Target, a PhnB-like domain-containing protein from Pseudomonadota: MQVEAYLTFAGNCEEALKFYERCLDGRIVALFRYEGSPMDNEQLPPDWKSRVMHATFDAGGTRFMASDGMPGQPAPHYAGFAMSVNIPRDKTLAKQAFNALAEGGQVAVPFEKAFWGAHFGMLTDKFGVPWMVNSED

Starting design, an 81-residue minibinder: GKPIDKTMAKYFLKQALDFYEWSTGIDLSGVSFRIDDDDIVIITANGHTESFDLNDYEDETKEVFKMMSDFYKRLEKLLAQ

The site on the target combined strands bearing Tyr6, Phe32, Met53, His54 and Met65 with two loop regions, Tyr34 to Pro45 and Met70 to Gly72. The binder's first helix lay across both strands and loops, while its second met the target around Phe32 and Pro38. Each step edited the template, meaning the best design up to that point. All structures described here were computed rather than measured, as was every gain, loss or neutral effect.

## Step 1: A16E + V64L

In the binder's first helix, Ala16 grazed target Met39; in its second, Val64 rested on target Phe32. Predicted affinity decreased sharply. The variant had no reliable bound model, so a cost for placing charge beside methionine is only a possibility.

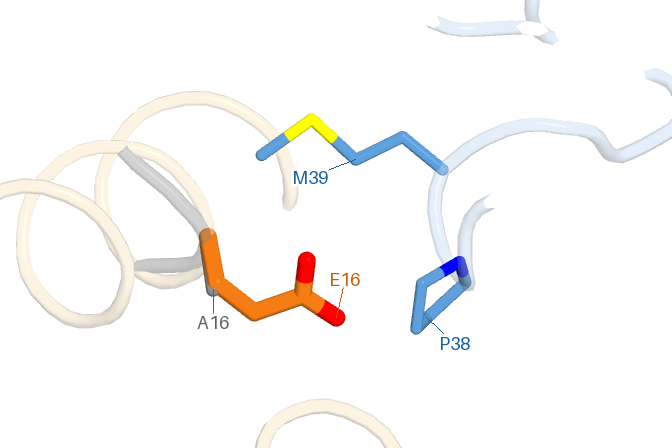
A16E laid onto the earlier pose near target Pro38 and Met39, with the old side chain gray, the new one orange and target residues blue. In every panel, a dashed line is a polar contact in that particular model; the text counts only contacts that most of the models share.

## Step 2: F19D

Binder Phe19, in the first helix, sat among target Met39, Leu44, Met70 and Pro71. Aspartate brought a large predicted loss, and no dependable complex emerged. A short, charged side chain probably could not replace a ring in such nonpolar surroundings.

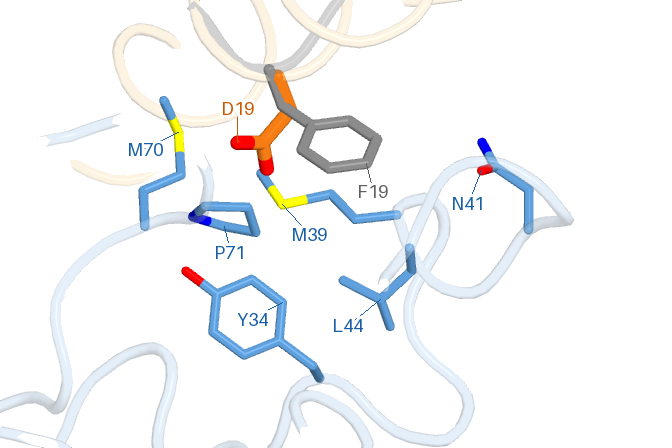
F19D overlaid on the earlier pose, among target Met39, Leu44, Met70 and Pro71.

## Step 3: D18W + F65V

Binder Asp18 touched target Met70, while Phe65 in the binder's second helix covered target Phe32, Gly36, Ser37, Pro38 and Met53. The pair was predicted to impair binding severely and left the binder's placement uncertain. Added bulk at 18 or the missing ring at 65 could have been responsible.

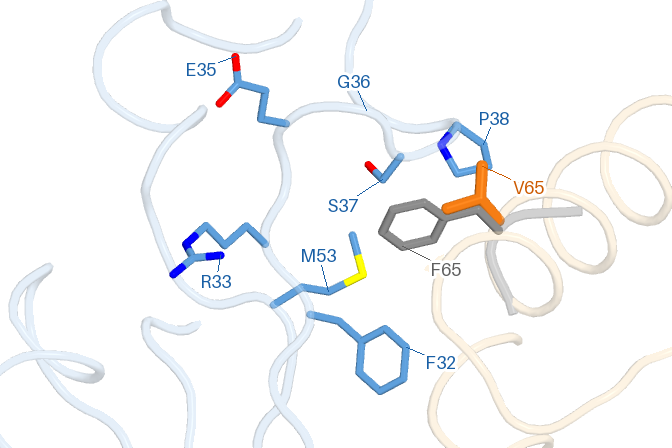
F65V laid onto the earlier pose beside target Phe32, Pro38 and Met53.

## Step 4: Q15V

Binder Gln15 made only glancing contact with target Tyr6, Tyr34, Met39, Met53 and Met70. Predicted affinity hardly moved, and the starting design remained the template. Valine settled against target Met39, but binder Phe65 lost target Met53, so the various contact shifts may have cancelled out.

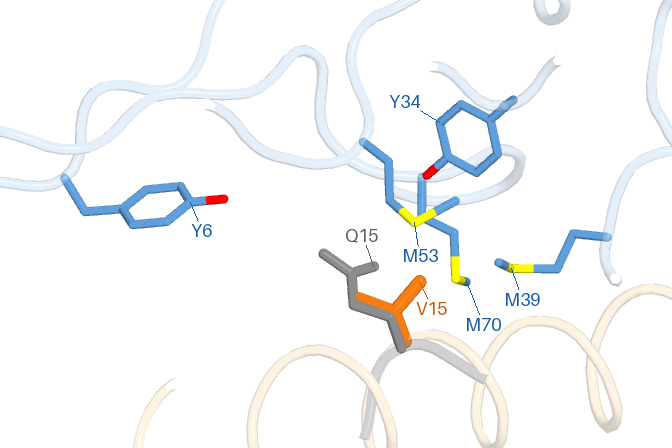
Q15V with target Tyr6, Tyr34, Met39, Met53 and Met70.

## Step 5: S23T + V64E

Binder Ser23 lay against target Gln43, and binder Val64 against target Phe32. A large predicted loss followed, with no trustworthy bound structure. Glutamate would plausibly be a poor partner for a phenyl ring, though the threonine may also have contributed.

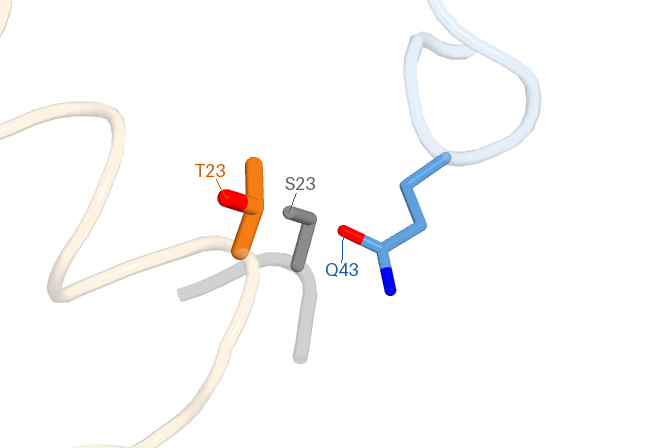
S23T beside target Gln43.

## Step 6: A16D + W22T

Binder Ala16 just reached target Met39, and binder Trp22 spread over target Pro45, Pro71 and Gly72. Predicted affinity decreased greatly, and the binder could not be placed with confidence. Both the new charge and the removal of a broad ring from the prolines were plausible causes.

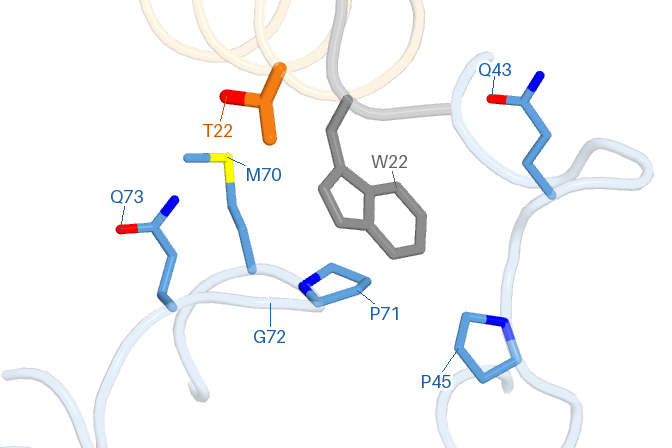
W22T near target Pro45, Pro71 and Gly72.

## Step 7: M8E + F19Y

Binder Met8 leaned on target His54, and binder Phe19 on target Met39, Leu44, Met70 and Pro71. These edits were predicted to improve binding, and both entered the template.

Tyr19 kept the ring's contacts and added hydrogen bonds to target Asn41 and the backbone of target Met39 and Leu44. Glu8 hydrogen-bonded to target Thr56. A hydroxyl anchored in the loop is an appealing explanation, but neither edit was tested alone.

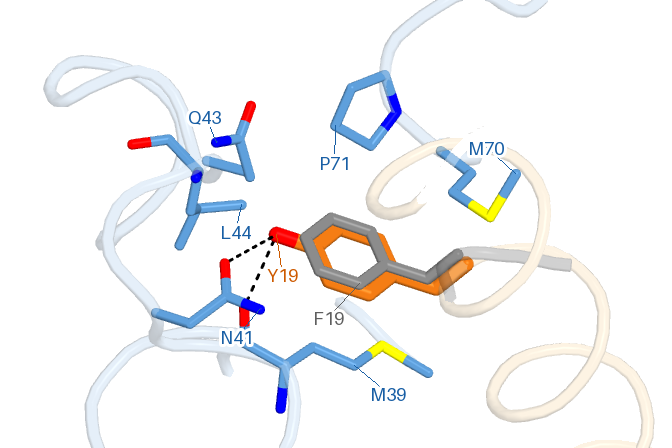
F19Y among target Met39, Asn41, Leu44, Met70 and Pro71.

## Step 8: E8A + Q15N

In the new template, binder Glu8 bonded to target Thr56, while binder Gln15 touched target Met53 and hydrogen-bonded to its backbone. The predicted effect was neutral, and the edits were not kept. Both shorter side chains lost those bonds and scarcely reached the target, suggesting that neither bond contributed much.

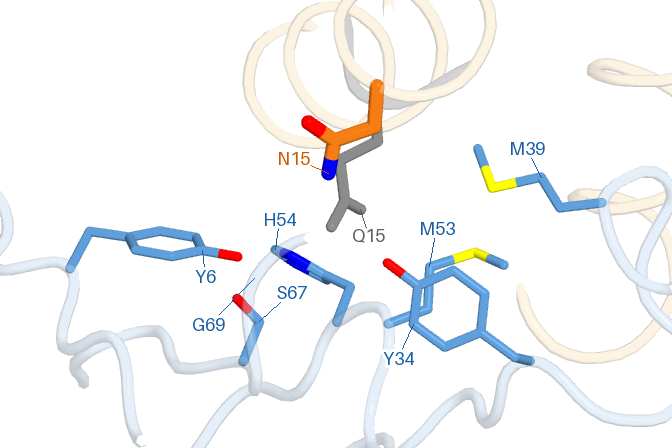
Q15N near target Met39, Met53 and His54.

## Step 9: Q15L

This edit again replaced binder Gln15, with its packing and backbone hydrogen bond at target Met53. Predicted affinity increased, and Leu15 was carried forward.

Leucine nestled against target Met39, Met53 and Met70. Its nonpolar side chain probably suited this methionine cluster and reached farther than valine had. Binder Glu8 meanwhile lost its bond to target Thr56, another sign that this bond was dispensable.

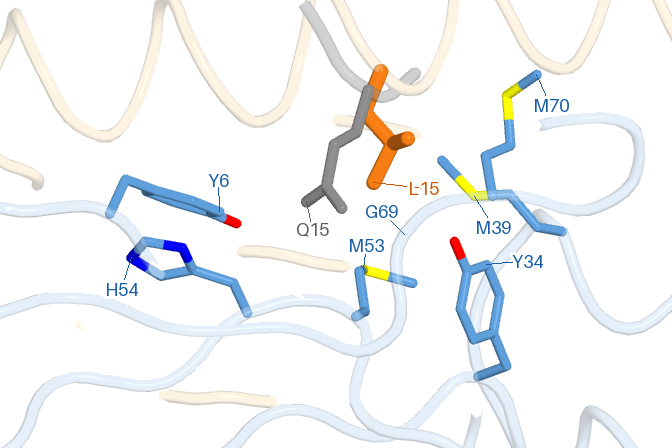
Q15L among target Met39, Met53 and Met70.

## Step 10: W22Y + F65G

Binder Trp22 now covered target Met70, Pro71 and Gly72, and binder Phe65 lined target Gly36 to Pro38. The result was a predicted loss. Tyr22 retained the same partners, whereas Gly65 only brushed target Pro38. Glycine was the likelier cause, since it removes packing surface and tends to destabilize helices.

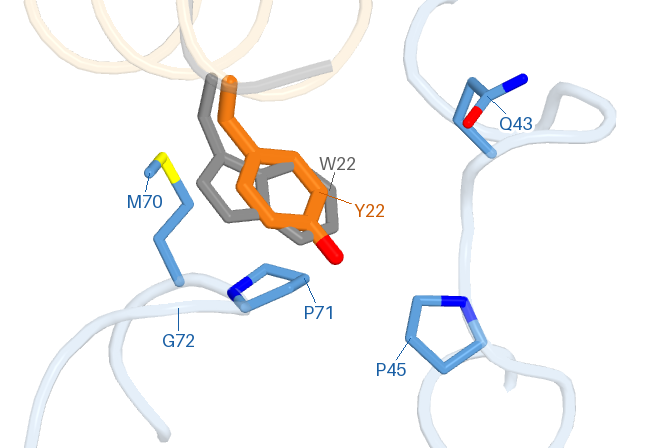
W22Y beside target Met70, Pro71 and Gly72.

## Step 11: F12V + Y19W

Binder Phe12 contacted target Phe32, Met53 and His54 on the strands, and binder Tyr19 held its hydrogen bonds in the target's Met39 loop. Predicted affinity stayed about level, leaving the template unchanged.

Val12 kept only target His54. Trp19 lost the hydrogen bonds but still packed between the loops, adding target Gln43. That broad ring and a new salt bridge from binder Asp5 to target Arg63 may have offset the losses.

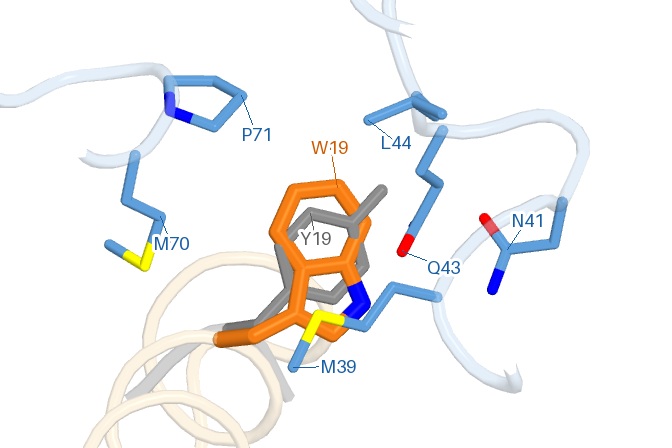
Y19W with target Met39, Gln43, Leu44, Met70 and Pro71.

## Step 12: D18N + S69P

Binder Asp18 rested on target Met70, and binder Ser69 lightly touched target Pro38. Together the edits produced a large predicted loss.

Both new residues packed against those same partners, but binder Tyr19 lost its bonds to target Asn41 and Leu44, and binder Tyr72 left target Pro38. Proline may have distorted the second helix and shifted the interface, although its effect was not isolated.

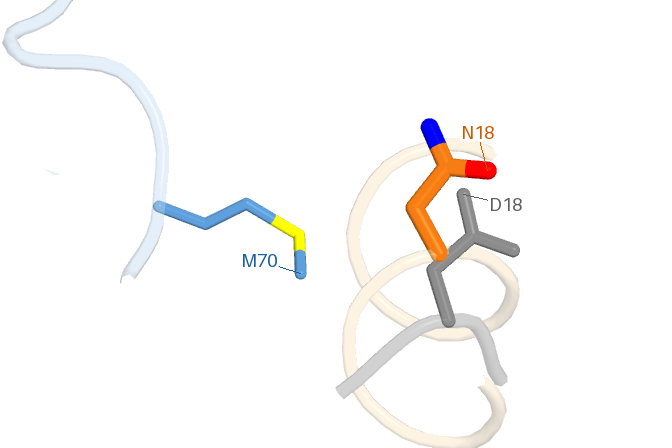
D18N beside target Met70.

## Step 13: F12N + S23Q

Binder Phe12 sat on target Phe32, Met53 and His54, with binder Ser23 against target Gln43. This combination was predicted to impair binding greatly and gave no credible bound model. Polar asparagine may have suited the largely nonpolar strand patch less well than valine, or glutamine may have crowded position 23.

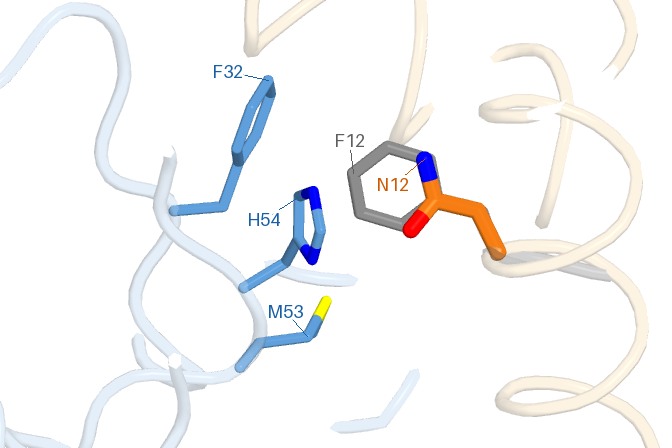
F12N overlaid on the earlier pose, with target Phe32, Met53 and His54.

## Step 14: F65L + Y72F

Binder Phe65 ran along target Gly36, Ser37 and Pro38, the last of which also met binder Tyr72. Predicted affinity decreased. Leu65 no longer reached target Gly36, while Phe72 kept target Pro38 and added Met39. Reduced loop coverage at 65 could explain this, as could the missing hydroxyl at 72.

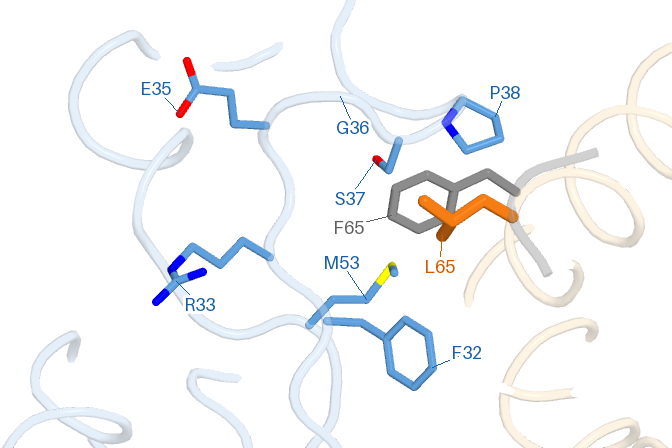
F65L near target Gly36, Ser37 and Pro38.

## Step 15: W22Y

Binder Trp22, lying over target Met70, Pro71 and Gly72, was now edited alone. There was no appreciable predicted change, and the template kept tryptophan. Tyrosine preserved those contacts, so the smaller ring apparently sufficed. This pointed to F65G as the source of the loss in step 10.

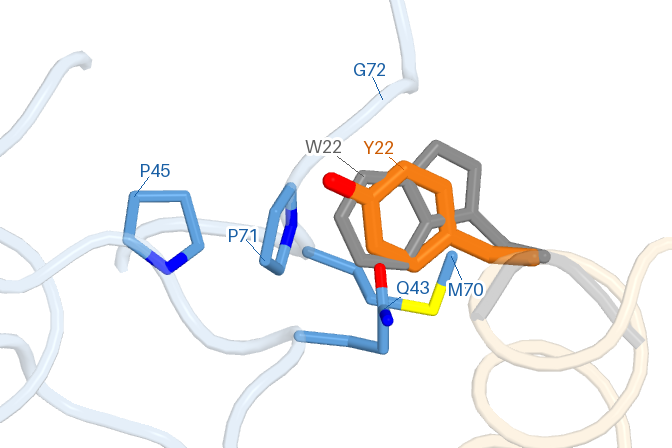
W22Y with target Gln43, Pro45, Met70, Pro71 and Gly72.

## Step 16: Y19I + W22L

Binder Tyr19 bridged the two target loops, and binder Trp22 covered target Met70 to Gly72. Replacing both gave a steep predicted loss. Ile19 retained only target Met39 and Met70, without hydrogen bonds, and Leu22 hardly reached target Pro71. Nonpolar character alone seemed insufficient without the reach and flat surface of the rings.

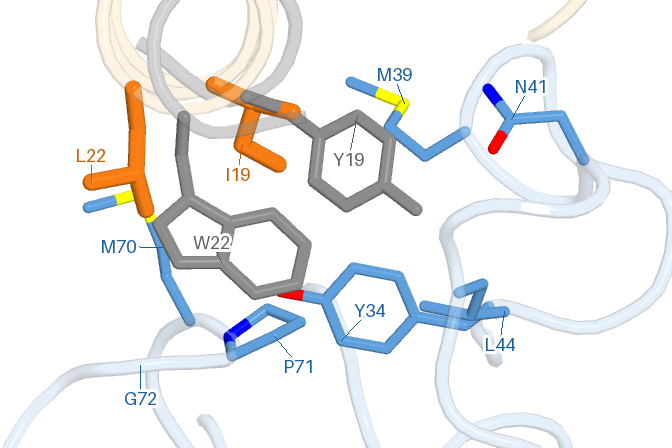
Y19I + W22L among target Met39, Asn41, Leu44, Met70 and Pro71.

## Step 17: Y11H + F12L

Binder Tyr11 touched target Tyr6 and His54, hydrogen-bonding to that tyrosine and to the target's Met53 backbone. Binder Phe12 met target Phe32, Met53 and His54. The pair yielded a predicted gain and joined the template.

His11 lacked those hydrogen bonds but contacted target Tyr6, His54 and Met65, and Leu12 kept all of phenylalanine's partners. Binder Asp5 formed a salt bridge with target Arg63, while binder Glu8 and Trp22 reached target Phe32 and Gln43, respectively. Smaller side chains may have let the helix sit better on the strands, though the credit cannot be divided.

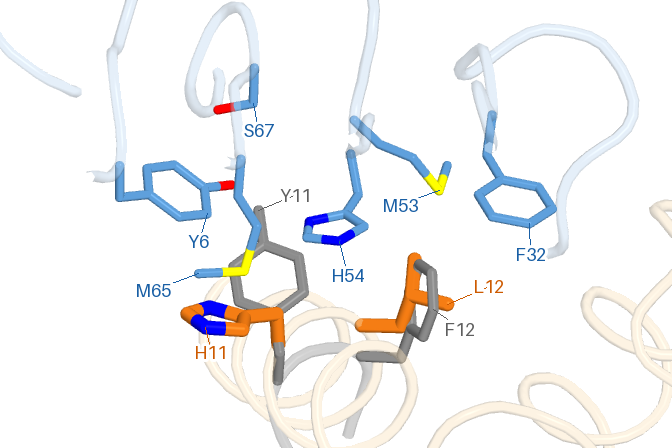
Y11H + F12L with target Tyr6, Phe32, Met53, His54 and Met65.

## Step 18: Y19L + F65H

Binder Tyr19 still packed and hydrogen-bonded between the loops, and binder Phe65 touched target Phe32 and Gly36 to Pro38. The edits were predicted to impair binding.

Leu19 met target Tyr34, Met39 and Met70 but lost Leu44, Pro71 and the hydrogen bonds. His65 bonded to the target's Gly36 backbone while giving up target Phe32. The new contacts apparently did not repay what was lost.

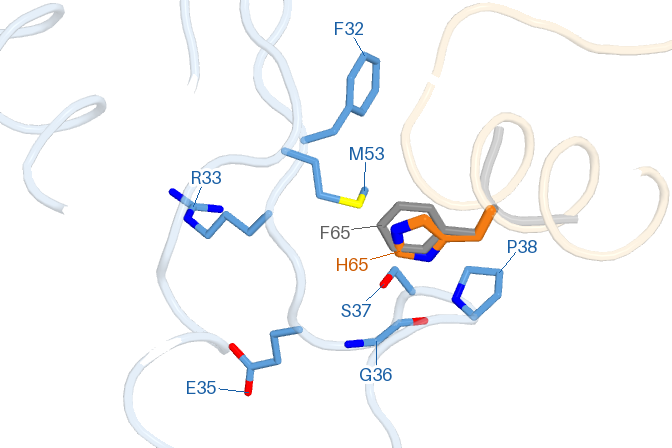
F65H beside target Phe32, Gly36, Ser37 and Pro38.

## Step 19: Y19Q

Binder Tyr19 lay among target Met39, Leu44, Met70 and Pro71, bonding to target Asn41 and the nearby backbone. With glutamine, predicted affinity decreased sharply. Only the packing against target Met39 survived, suggesting that a polar group was of little use here without a ring to fill the space and position it.

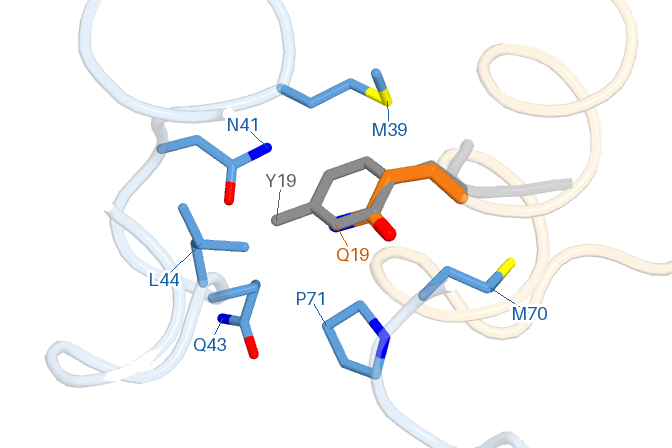
Y19Q among target Met39, Asn41, Leu44, Met70 and Pro71.

## The final template

The best design came from step 17 and carried M8E + Y11H + F12L + Q15L + F19Y, for a large predicted gain over the start.

Its sequence: GKPIDKTEAKHLLKLALDYYEWSTGIDLSGVSFRIDDDDIVIITANGHTESFDLNDYEDETKEVFKMMSDFYKRLEKLLAQ

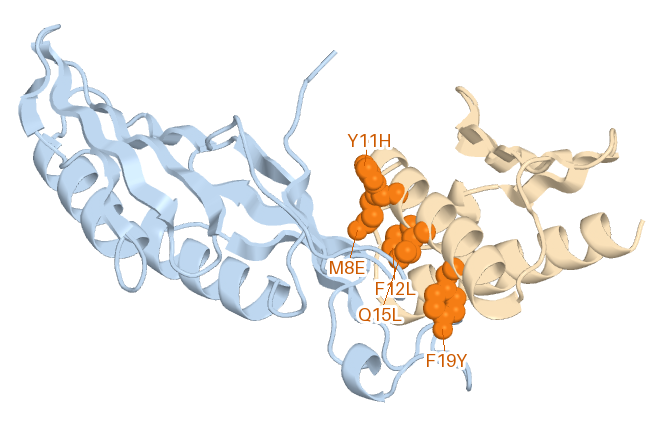
The whole final complex, with the target pale blue, the binder pale orange and side chains that differ from the start as orange spheres.

## What the predictions favored

On the binder's first helix, the predictions favored an aromatic ring at 19, between the target's loops. Tyrosine supplied both packing and hydrogen bonds, and tryptophan was tolerated in a paired edit, whereas every variant without a ring there fared worse. Leucine was the best residue tried at 15, against the target's methionines. Position 22 accepted tryptophan or tyrosine over target Pro71. Facing the strands, histidine at 11 and leucine at 12 were favored as a pair, accompanied by a salt bridge from binder Asp5 to target Arg63. Position 8 appeared less demanding.

On the second helix, the predictions favored keeping Phe65 along target Gly36 to Pro38 and Val64 on target Phe32, with binder Met68 and Tyr72 also covering target Pro38. That evidence was less direct, since no position in this helix was edited alone.

The clearest things to avoid were aspartate and glutamine at binder position 19. Paired edits also cast doubt on acidic residues at 16 or 64, asparagine at 12, smaller side chains at 65, loss of the ring at 22 and proline within the second helix.